# Binding an FeS cluster biogenesis protein with an antibody Fv

How does an antibody grip a surface that mixes charged side chains, aromatic rings and a loop of very small residues? Charges need partners to replace the water they lose, rings need close-fitting cover, and small residues offer little to hold. This site on a bacterial FeS cluster biogenesis domain-containing protein poses all three problems.

Target sequence: MITLTDAAATYIRALLTKKGDHAEFRLSLKKTGCSGYSYAPNVIAQLNDNDICVETDKGLKIYLDSRYTDYLKGLVIDYRDENTMGLKQKRLVFINPNEESRCGCGESFNIEK

Starting Fv: VH: QVQLQQSGPGLVKPSGTLSLTCAVSGASVTDDALWSWVRQSPGRGLEWIGGIDDKGGAAYSPSLKSRVTMSVDQPKNQFSLHLTSVTAADTAVYYCARDIYGLDYWGQGTLVTVSS VL: DIQLTQSPSSLSVSVGDRVTITCRASQAIINFLAWYQQKPGKAPKLLLYAASYLQSGVPSRFSGSGSGTDFTLTISSLQPEDFATYYCQHEKLPEFFGGGTKVEIK

Predicted starting complex, target first:
């Protein structure tokens, strides 16, 4: 269902380790004025009741907002350099075959402890 | 409990600017949401005008894009609509609404009449 | 632009009837569809989002189904307070509403 590159899997594991025990990776969507919807990755300490656990091709568990599973089916998550406003920095990149048009800005990732 | 309270004049002269403000309580305009305006008239039904997030990202209806702007006032926890060069066709009930997983909270509505 | 076509435009029904309203999108929209109820003089009220998810506080007699282009709102047993106009809405920006379906109780 969800494919991770080696780079993405390594990065996500590092985030989960940094956050500590009980940390899980969650993926949802949020509305923005720029793109309509953007990816909302989070590291969470408490699972949401309606989330779906997906085992990825790298053995890493990802929890999906169940409302968007149809849209997220076939998603590839990578971790690579993105040029944002003239600045090159590594971030999670979401490549979705269901996307009709894409915002190229990538999603910033926030961890709340 | 989230409440959206609208304010602004209900009468606007042709070619003038329609300006409305929506005050948010029980939630913050900095929440992960789009803060939207929708209007309704007897001949057009419900029409999405646009929405704005707290970071200034805005999307507008293609048919209104040239005449509409929106803004967020974070200190006042408010967001606003401005529609320029109005005509009688802009007479409608205007609603503000919070847009997360659909438009889950709506303002009370403001009838705006465009007339001399 | 996405056009949403609701059917029927109106219907007259009795309390207890099963009501089905359809919404067809001009292009596939996956499940990015919401349903609203509106009574005269009031703002619309969100019933369902993501095609089938019930908004908090909405009675379980309301349900939604569909994906892609064809969507359905069902009221399993119509109550007197369900007389209203129902709208579908495409949730991905730019947003568009259907033309509405007026449900009148006989």

Every structure and outcome here comes from computed models of the complex, and none is measured. Binder residues are marked HC (heavy chain) or LC (light chain) and numbered sequentially along each chain; unmarked residues belong to the target. Each variant is built on the template, the best design so far.

## The binding loops of both chains

The first variant combines HC L34S/G57D, in CDR-H1 and CDR-H2, with LC F32L in CDR-L1. The starting Fv has no reliable placement on the target, so the old residues' contacts are unknown. Predicted binding is weaker. The variant cannot be placed reliably either, leaving no contacts to explain why.

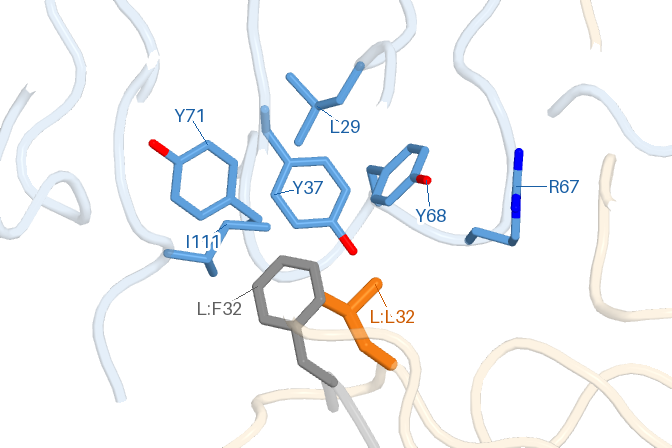
LC F32L near target Y37, Y68 and Y71, with the old side chain gray, the new one orange and target residues blue. Here and below, any dashes link polar atoms that lie close in one sampled model; the text counts only contacts that most of the models share.

LC I30F/K92M/L93N alters CDR-L1 and CDR-L3, again with no known contacts to start from. It scores above the starting Fv and becomes the template. A defined complex emerges: LC F30 rests against Y71 and N98, LC M92 meets G36, Y37, N110 and I111, and LC N93 grazes the C34–G36 loop, N110 and E112. A larger ring and an uncharged replacement for lysine plausibly suit this partly hydrophobic surface, though the contributions cannot be separated.

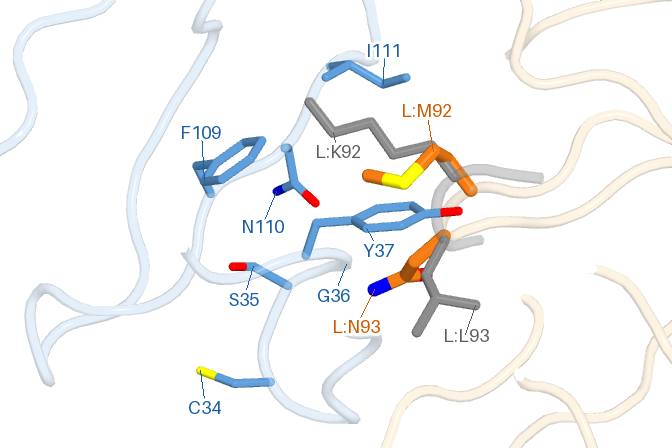
LC K92M/L93N beside target S35, G36, Y37 and I111.

## CDR-H3, CDR-L1 and the target's lysines

HC D99Y replaces a CDR-H3 aspartate that forms a salt bridge with K31, while LC Q27Y replaces a CDR-L1 glutamine just within reach of K113. The pair is expected to hurt badly, and the Fv loses its defined position. Removing the countercharge to K31 is a likely cause, although the tyrosine at LC 27 may share the blame.

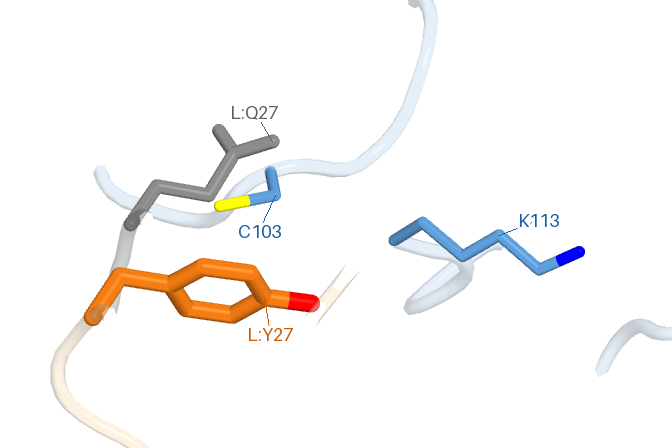
LC Q27Y with target C103 and K113.

In HC D32Y/I100L, the old CDR-H1 aspartate pairs with the charge of K30, and the CDR-H3 isoleucine brushes K31. This variant scores far below the template and yields no dependable complex. Another salt bridge to lysine has been given up, which may matter, as may the added bulk of tyrosine or the different branching of leucine.

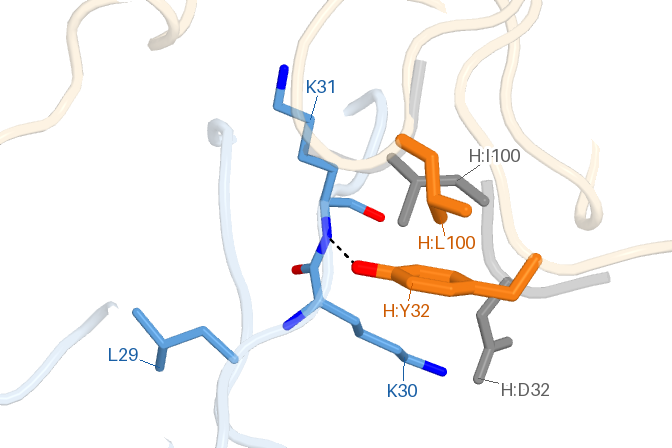
HC D32Y/I100L beside target L29, K30 and K31.

Next, HC G57E changes a glycine in light contact with G33 and C34, and LC F30S changes the ring lying against Y71 and N98. Predicted binding is much weaker, with no trustworthy placement. Serine probably cannot supply the lost aromatic cover, and glutamate brings a charge toward residues that have none to match it.

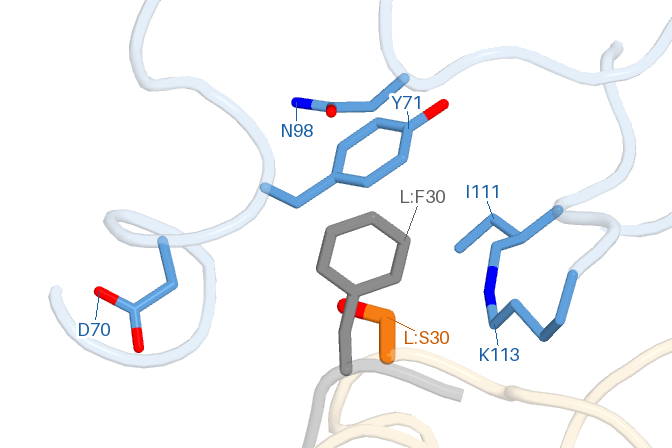
LC F30S near target D70, Y71, N98 and I111.

## The surface around R67 and Y37

HC I100V shortens the side chain that brushes K31, and LC Y49H replaces a framework tyrosine resting on R67. Together they are expected to help, and both are carried forward. HC V100 still brushes K31, while LC H49 hydrogen-bonds to R67. Elsewhere, HC A58 gains a backbone bond with G33, the LC E91 backbone switches its bond from K31 to Y37, and LC M92 leaves G36. Neutral histidine can accept a hydrogen bond from arginine, which may explain part of the gain.

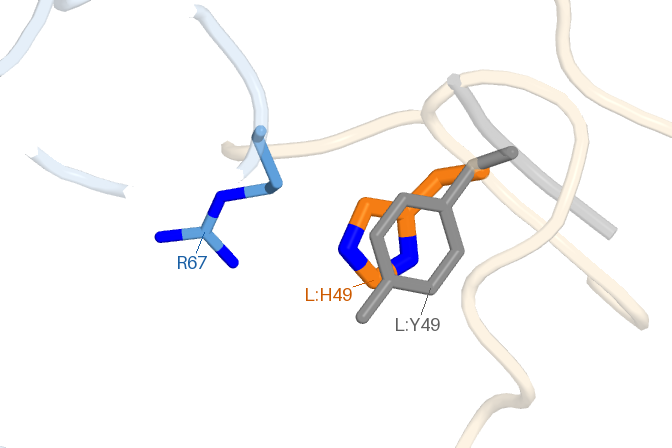
LC Y49H beside target R67.

HC A58N with LC Y53E/E91F changes three hydrogen-bonding residues. HC A58 bonds backbone to backbone with G33; LC Y53, in CDR-L2, bonds to S66 and lies against S66 and R67; LC E91, in CDR-L3, bonds to Y37. The result is expected to be a far weaker binder, and its position is uncertain. Losing either the ring over R67 or the polar side chain beside Y37 could account for this.

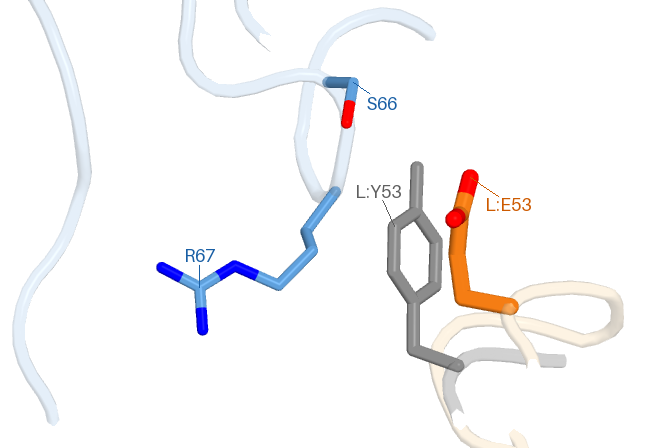
LC Y53E with target S66 and R67.

LC Q27I/N31D/A50S alters a glutamine touching K113, an asparagine bonded to the R67 backbone and an alanine tucked against R67. It scores far below the template, without a reliable complex. An acid near arginine can look attractive, but if asparagine donates its hydrogen bond to the backbone carbonyl, aspartate cannot take over. The other two mutations may also contribute.

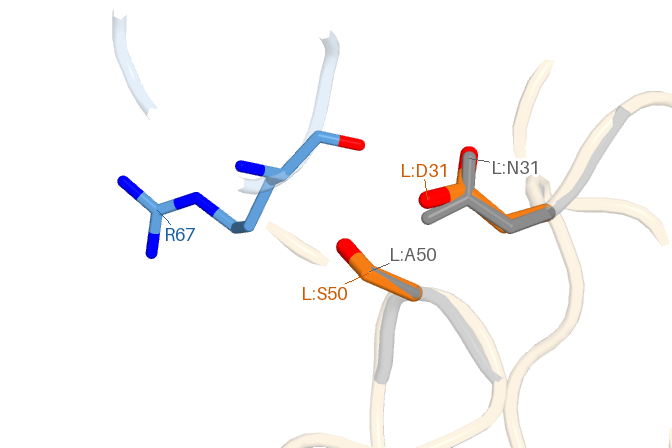
LC N31D/A50S near target R67, with the variant overlaid on the template's pose.

LC E91R/E95R reverses two charges in CDR-L3, where LC E91 bonds to Y37 and LC E95 forms a salt bridge with K31. Predicted binding is far weaker, and no clear binding mode remains. Two long, positive side chains probably repel K31 and crowd the space beside Y37.

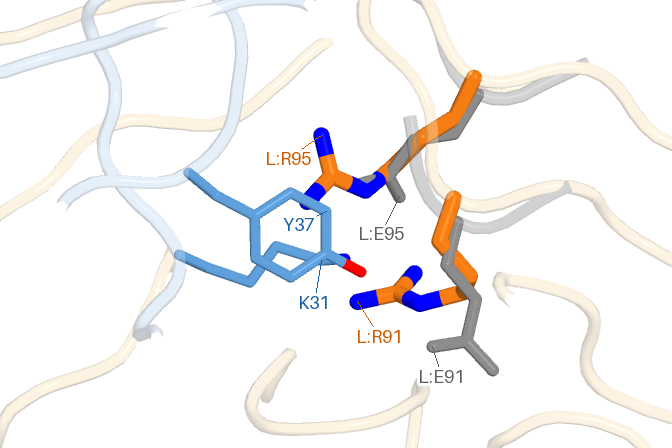
LC E91R/E95R near target K31 and Y37, overlaid on the template's pose.

## The G33 loop and the light-chain aromatics

HC A59N and LC N93R approach the same target loop: HC A59 shares a backbone hydrogen bond with G33, and LC N93 touches S35. The variant scores about level with the template, which stays. HC N59 keeps the bond and adds contact with G33, and the LC E91 backbone regains K31. However, LC R93 finds no lasting partner, LC F32 loses Y37 and I111, and LC M92 loses I111. Gains and losses may cancel.

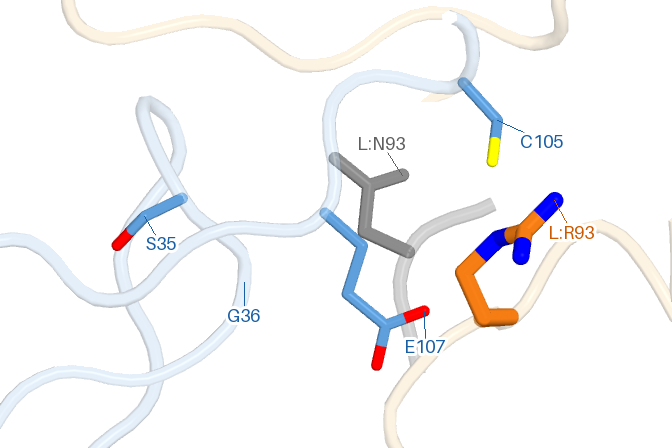
LC N93R with target S35, G36, C105 and E107.

LC F32Y/Y53F adds a hydroxyl to one ring and takes it from another. LC F32 sits among Y37, Y68, Y71 and I111, while LC Y53 bonds to S66 and leans on R67. The exchange is expected to hurt greatly, and the Fv cannot be placed with confidence. Burying a hydroxyl in the aromatic cluster may be costly, as may dropping the S66 bonds with nothing in return.

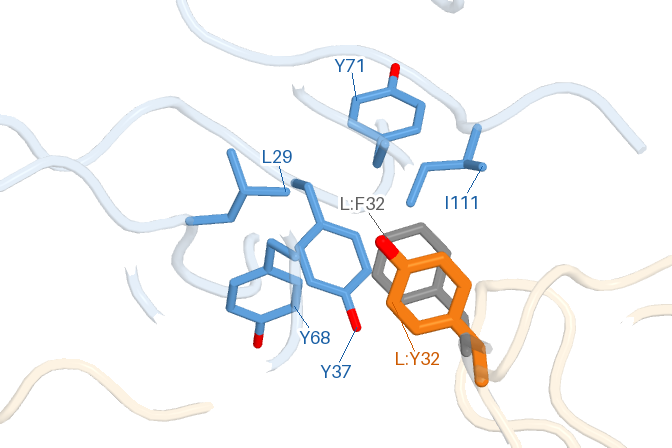
LC F32Y among target L29, Y37, Y68, Y71 and I111.

HC G57T/A59S changes the glycine grazing G33 and the alanine bonded to its backbone, while LC Y53W enlarges the ring at S66 and R67. Predicted binding is stronger, and all three enter the template. HC T57 fits against G33 and C34, and HC S59 adds a bond to the G33 backbone as HC A58 loses its own. LC W53 gives up the S66 bonds but spans N50, S66 and R67. HC D53 also reaches G33, LC I29 reaches I111, and the LC E91 backbone bonds to K31. Broader packing plausibly outweighs the lost bonds.

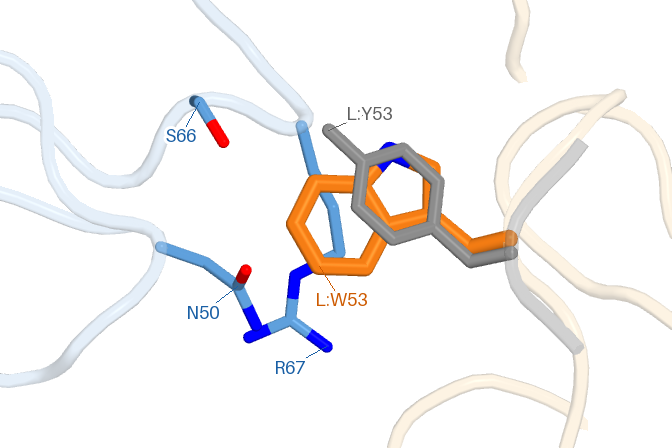
LC Y53W beside target N50, S66 and R67.

## The rim and the surroundings of K31

HC V29I/G56R changes residues in CDR-H1 and CDR-H2 that make no persistent contact with the target. Predicted binding is essentially unchanged, so the template stays. Neither new side chain engages the target, which probably explains the indifference.

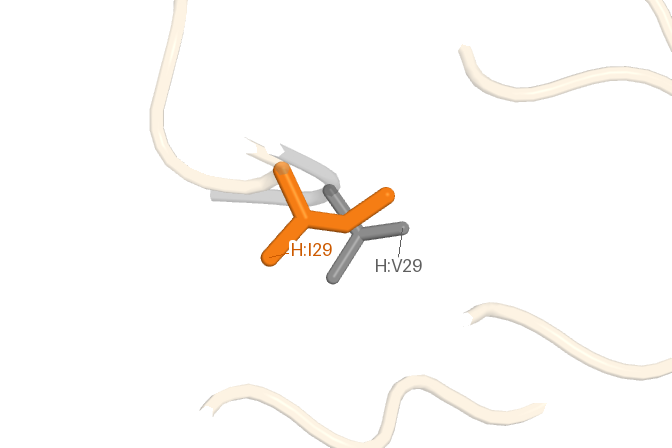
HC V29I, with no target residue close enough to draw.

HC V29I now comes with LC E95Q, whose glutamate no longer holds K31 steadily in this template. This variant is expected to be a stronger binder, and both mutations are kept. HC I29 remains out of contact, and LC Q95 only skims K31. LC F32 gains F109 and LC N93 gains a backbone bond with S35, while HC S59 loses its extra bond to G33. Since the previous pairing of HC V29I is neutral, LC E95Q is the likelier cause, perhaps by letting CDR-L3 settle differently.

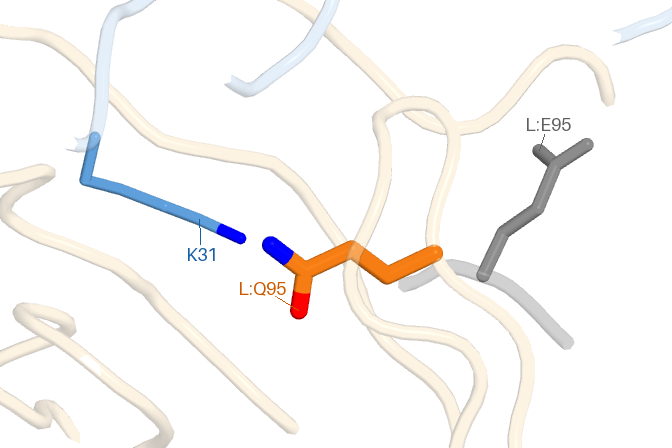
LC E95Q near target K31.

## CDR-H3 and CDR-L3 along the L29–Y37 stretch

HC Y101L replaces a CDR-H3 tyrosine that bonds to the L29 backbone and nestles against Y37, R67 and Y68. Its companion, LC I29H, replaces an isoleucine touching I111. The variant scores far below the template. HC L101 reaches only K31 and Y68, LC H29 has no stable contact, and LC D1 and LC Q27 lose contacts with E112. Both mutations remove packing, so either may be responsible.

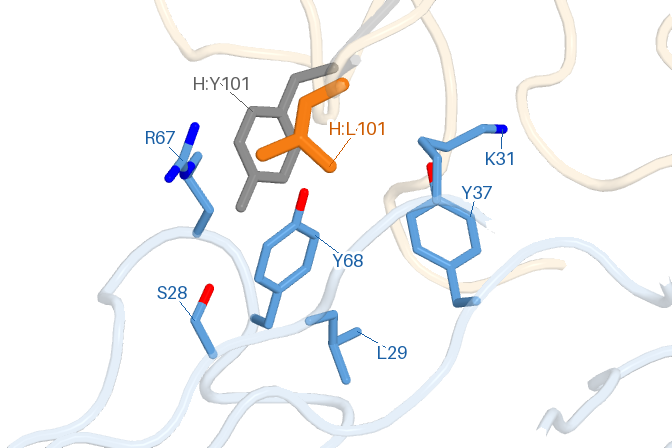
HC Y101L among target L29, K31, Y37, R67 and Y68.

HC D32Y joins LC F30W/N93L. Here HC D32 only grazes K30, LC F30 covers D70, Y71, N98 and I111, and LC N93 hydrogen-bonds to the backbones of T32, C34 and S35. Predicted binding is much weaker. HC Y32 rests on K30, but LC W30 misses I111, and LC L93 touches the loop without any of those bonds. Leaving the loop's backbone without polar partners is a plausible cost.

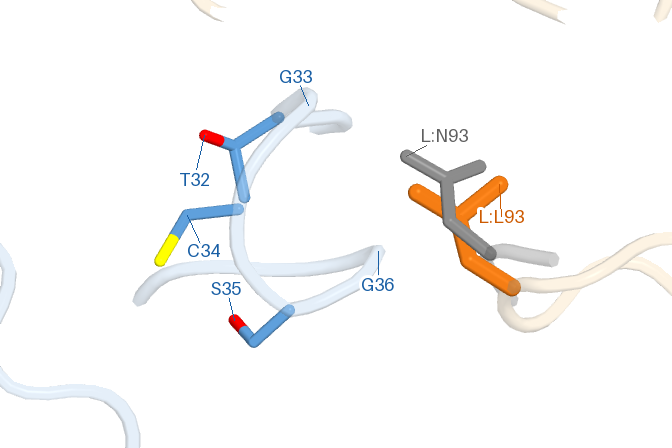
LC N93L along target residues T32 to G36.

LC N31L/N93F exchanges two asparagines, one bonded to the R67 backbone and the other to the backbones of T32, C34 and S35. This is expected to be a far weaker binder. LC L31 now leans on Y68, and LC F93 touches S35 while its backbone bonds to N110. The original bonds disappear, as does that from HC Y101 to L29. Hydrophobic contact apparently makes a poor substitute for them.

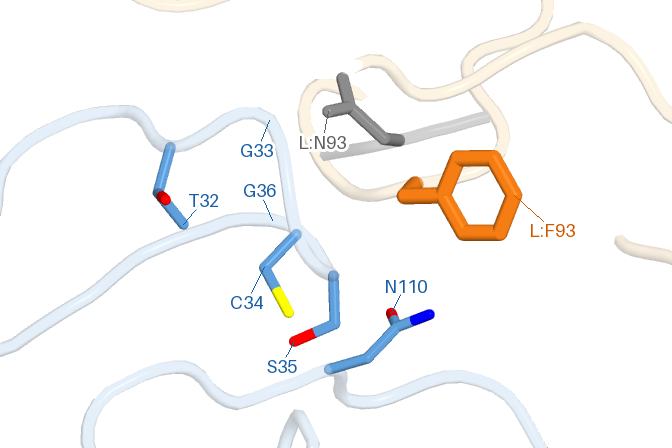
LC N93F beside target T32 to G36 and N110.

HC L34P/Y101W changes the leucine lying against K31 and the tyrosine that links L29, Y37, R67 and Y68. It scores below the template. Yet HC W101 keeps the L29 bond and adds one to Y68, and HC P34 touches K31, T32 and G33. The cost may lie next door, where HC D53 loses its bond to G33 and HC T57 loses contact with that glycine. Proline or the larger ring could be displacing CDR-H2.

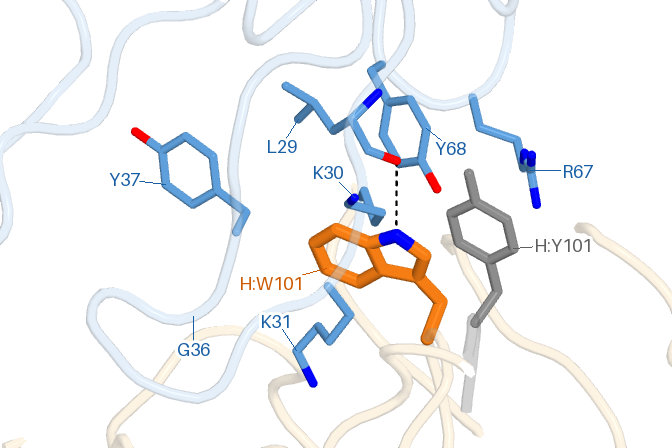
HC Y101W among target L29, K30, K31, Y37 and Y68.

## The whole interface

The best design carries HC V29I/G57T/A59S/I100V and LC I30F/Y49H/Y53W/K92M/L93N/E95Q. It scores far above the starting Fv, with moderate confidence in its predicted interface.

Final Fv: VH: QVQLQQSGPGLVKPSGTLSLTCAVSGASITDDALWSWVRQSPGRGLEWIGGIDDKGTASYSPSLKSRVTMSVDQPKNQFSLHLTSVTAADTAVYYCARDVYGLDYWGQGTLVTVSS VL: DIQLTQSPSSLSVSVGDRVTITCRASQAIFNFLAWYQQKPGKAPKLLLHAASWLQSGVPSRFSGSGSGTDFTLTISSLQPEDFATYYCQHEMNPQFFGGGTKVEIK

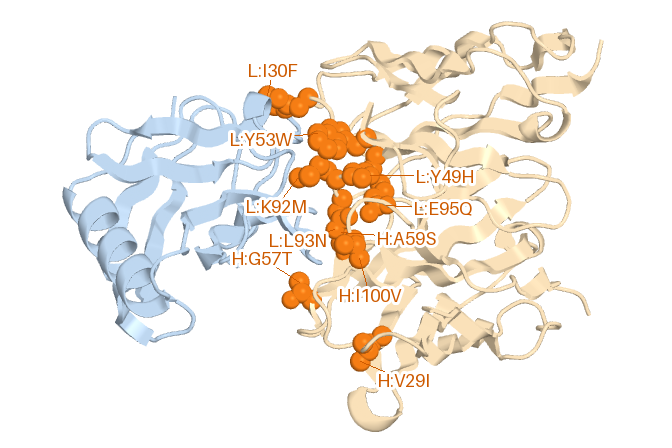
The final complex, with the target pale blue, the binder pale orange and side chains that differ from the start as orange spheres.

What does this target want? Because mutations come in groups, each positional preference is an inference. The predictions favor hydrophobic cover over Y37, Y71, F109 and I111, supplied by LC F30, LC F32 and LC M92. They also favor a broad ring at LC 53, histidine at LC 49 beside R67, and tyrosine at HC 101, which combines packing with a hydrogen bond.

Exposed target backbone is best served in the models by compact polar residues: LC N31 at R67, and LC N93, HC D53, HC T57 and HC S59 around the G33 loop. Acids suit places with a definite partner, such as HC D99 at K31 and LC E91 at Y37, whereas LC 95 can be neutral.

The predictions argue against hydrophobic replacements for the backbone-binding asparagines, paired arginines near K31, acids at HC 57 and changes to the two CDR-L1 phenylalanines. Larger side chains are favored only where the surrounding network of contacts largely survives them.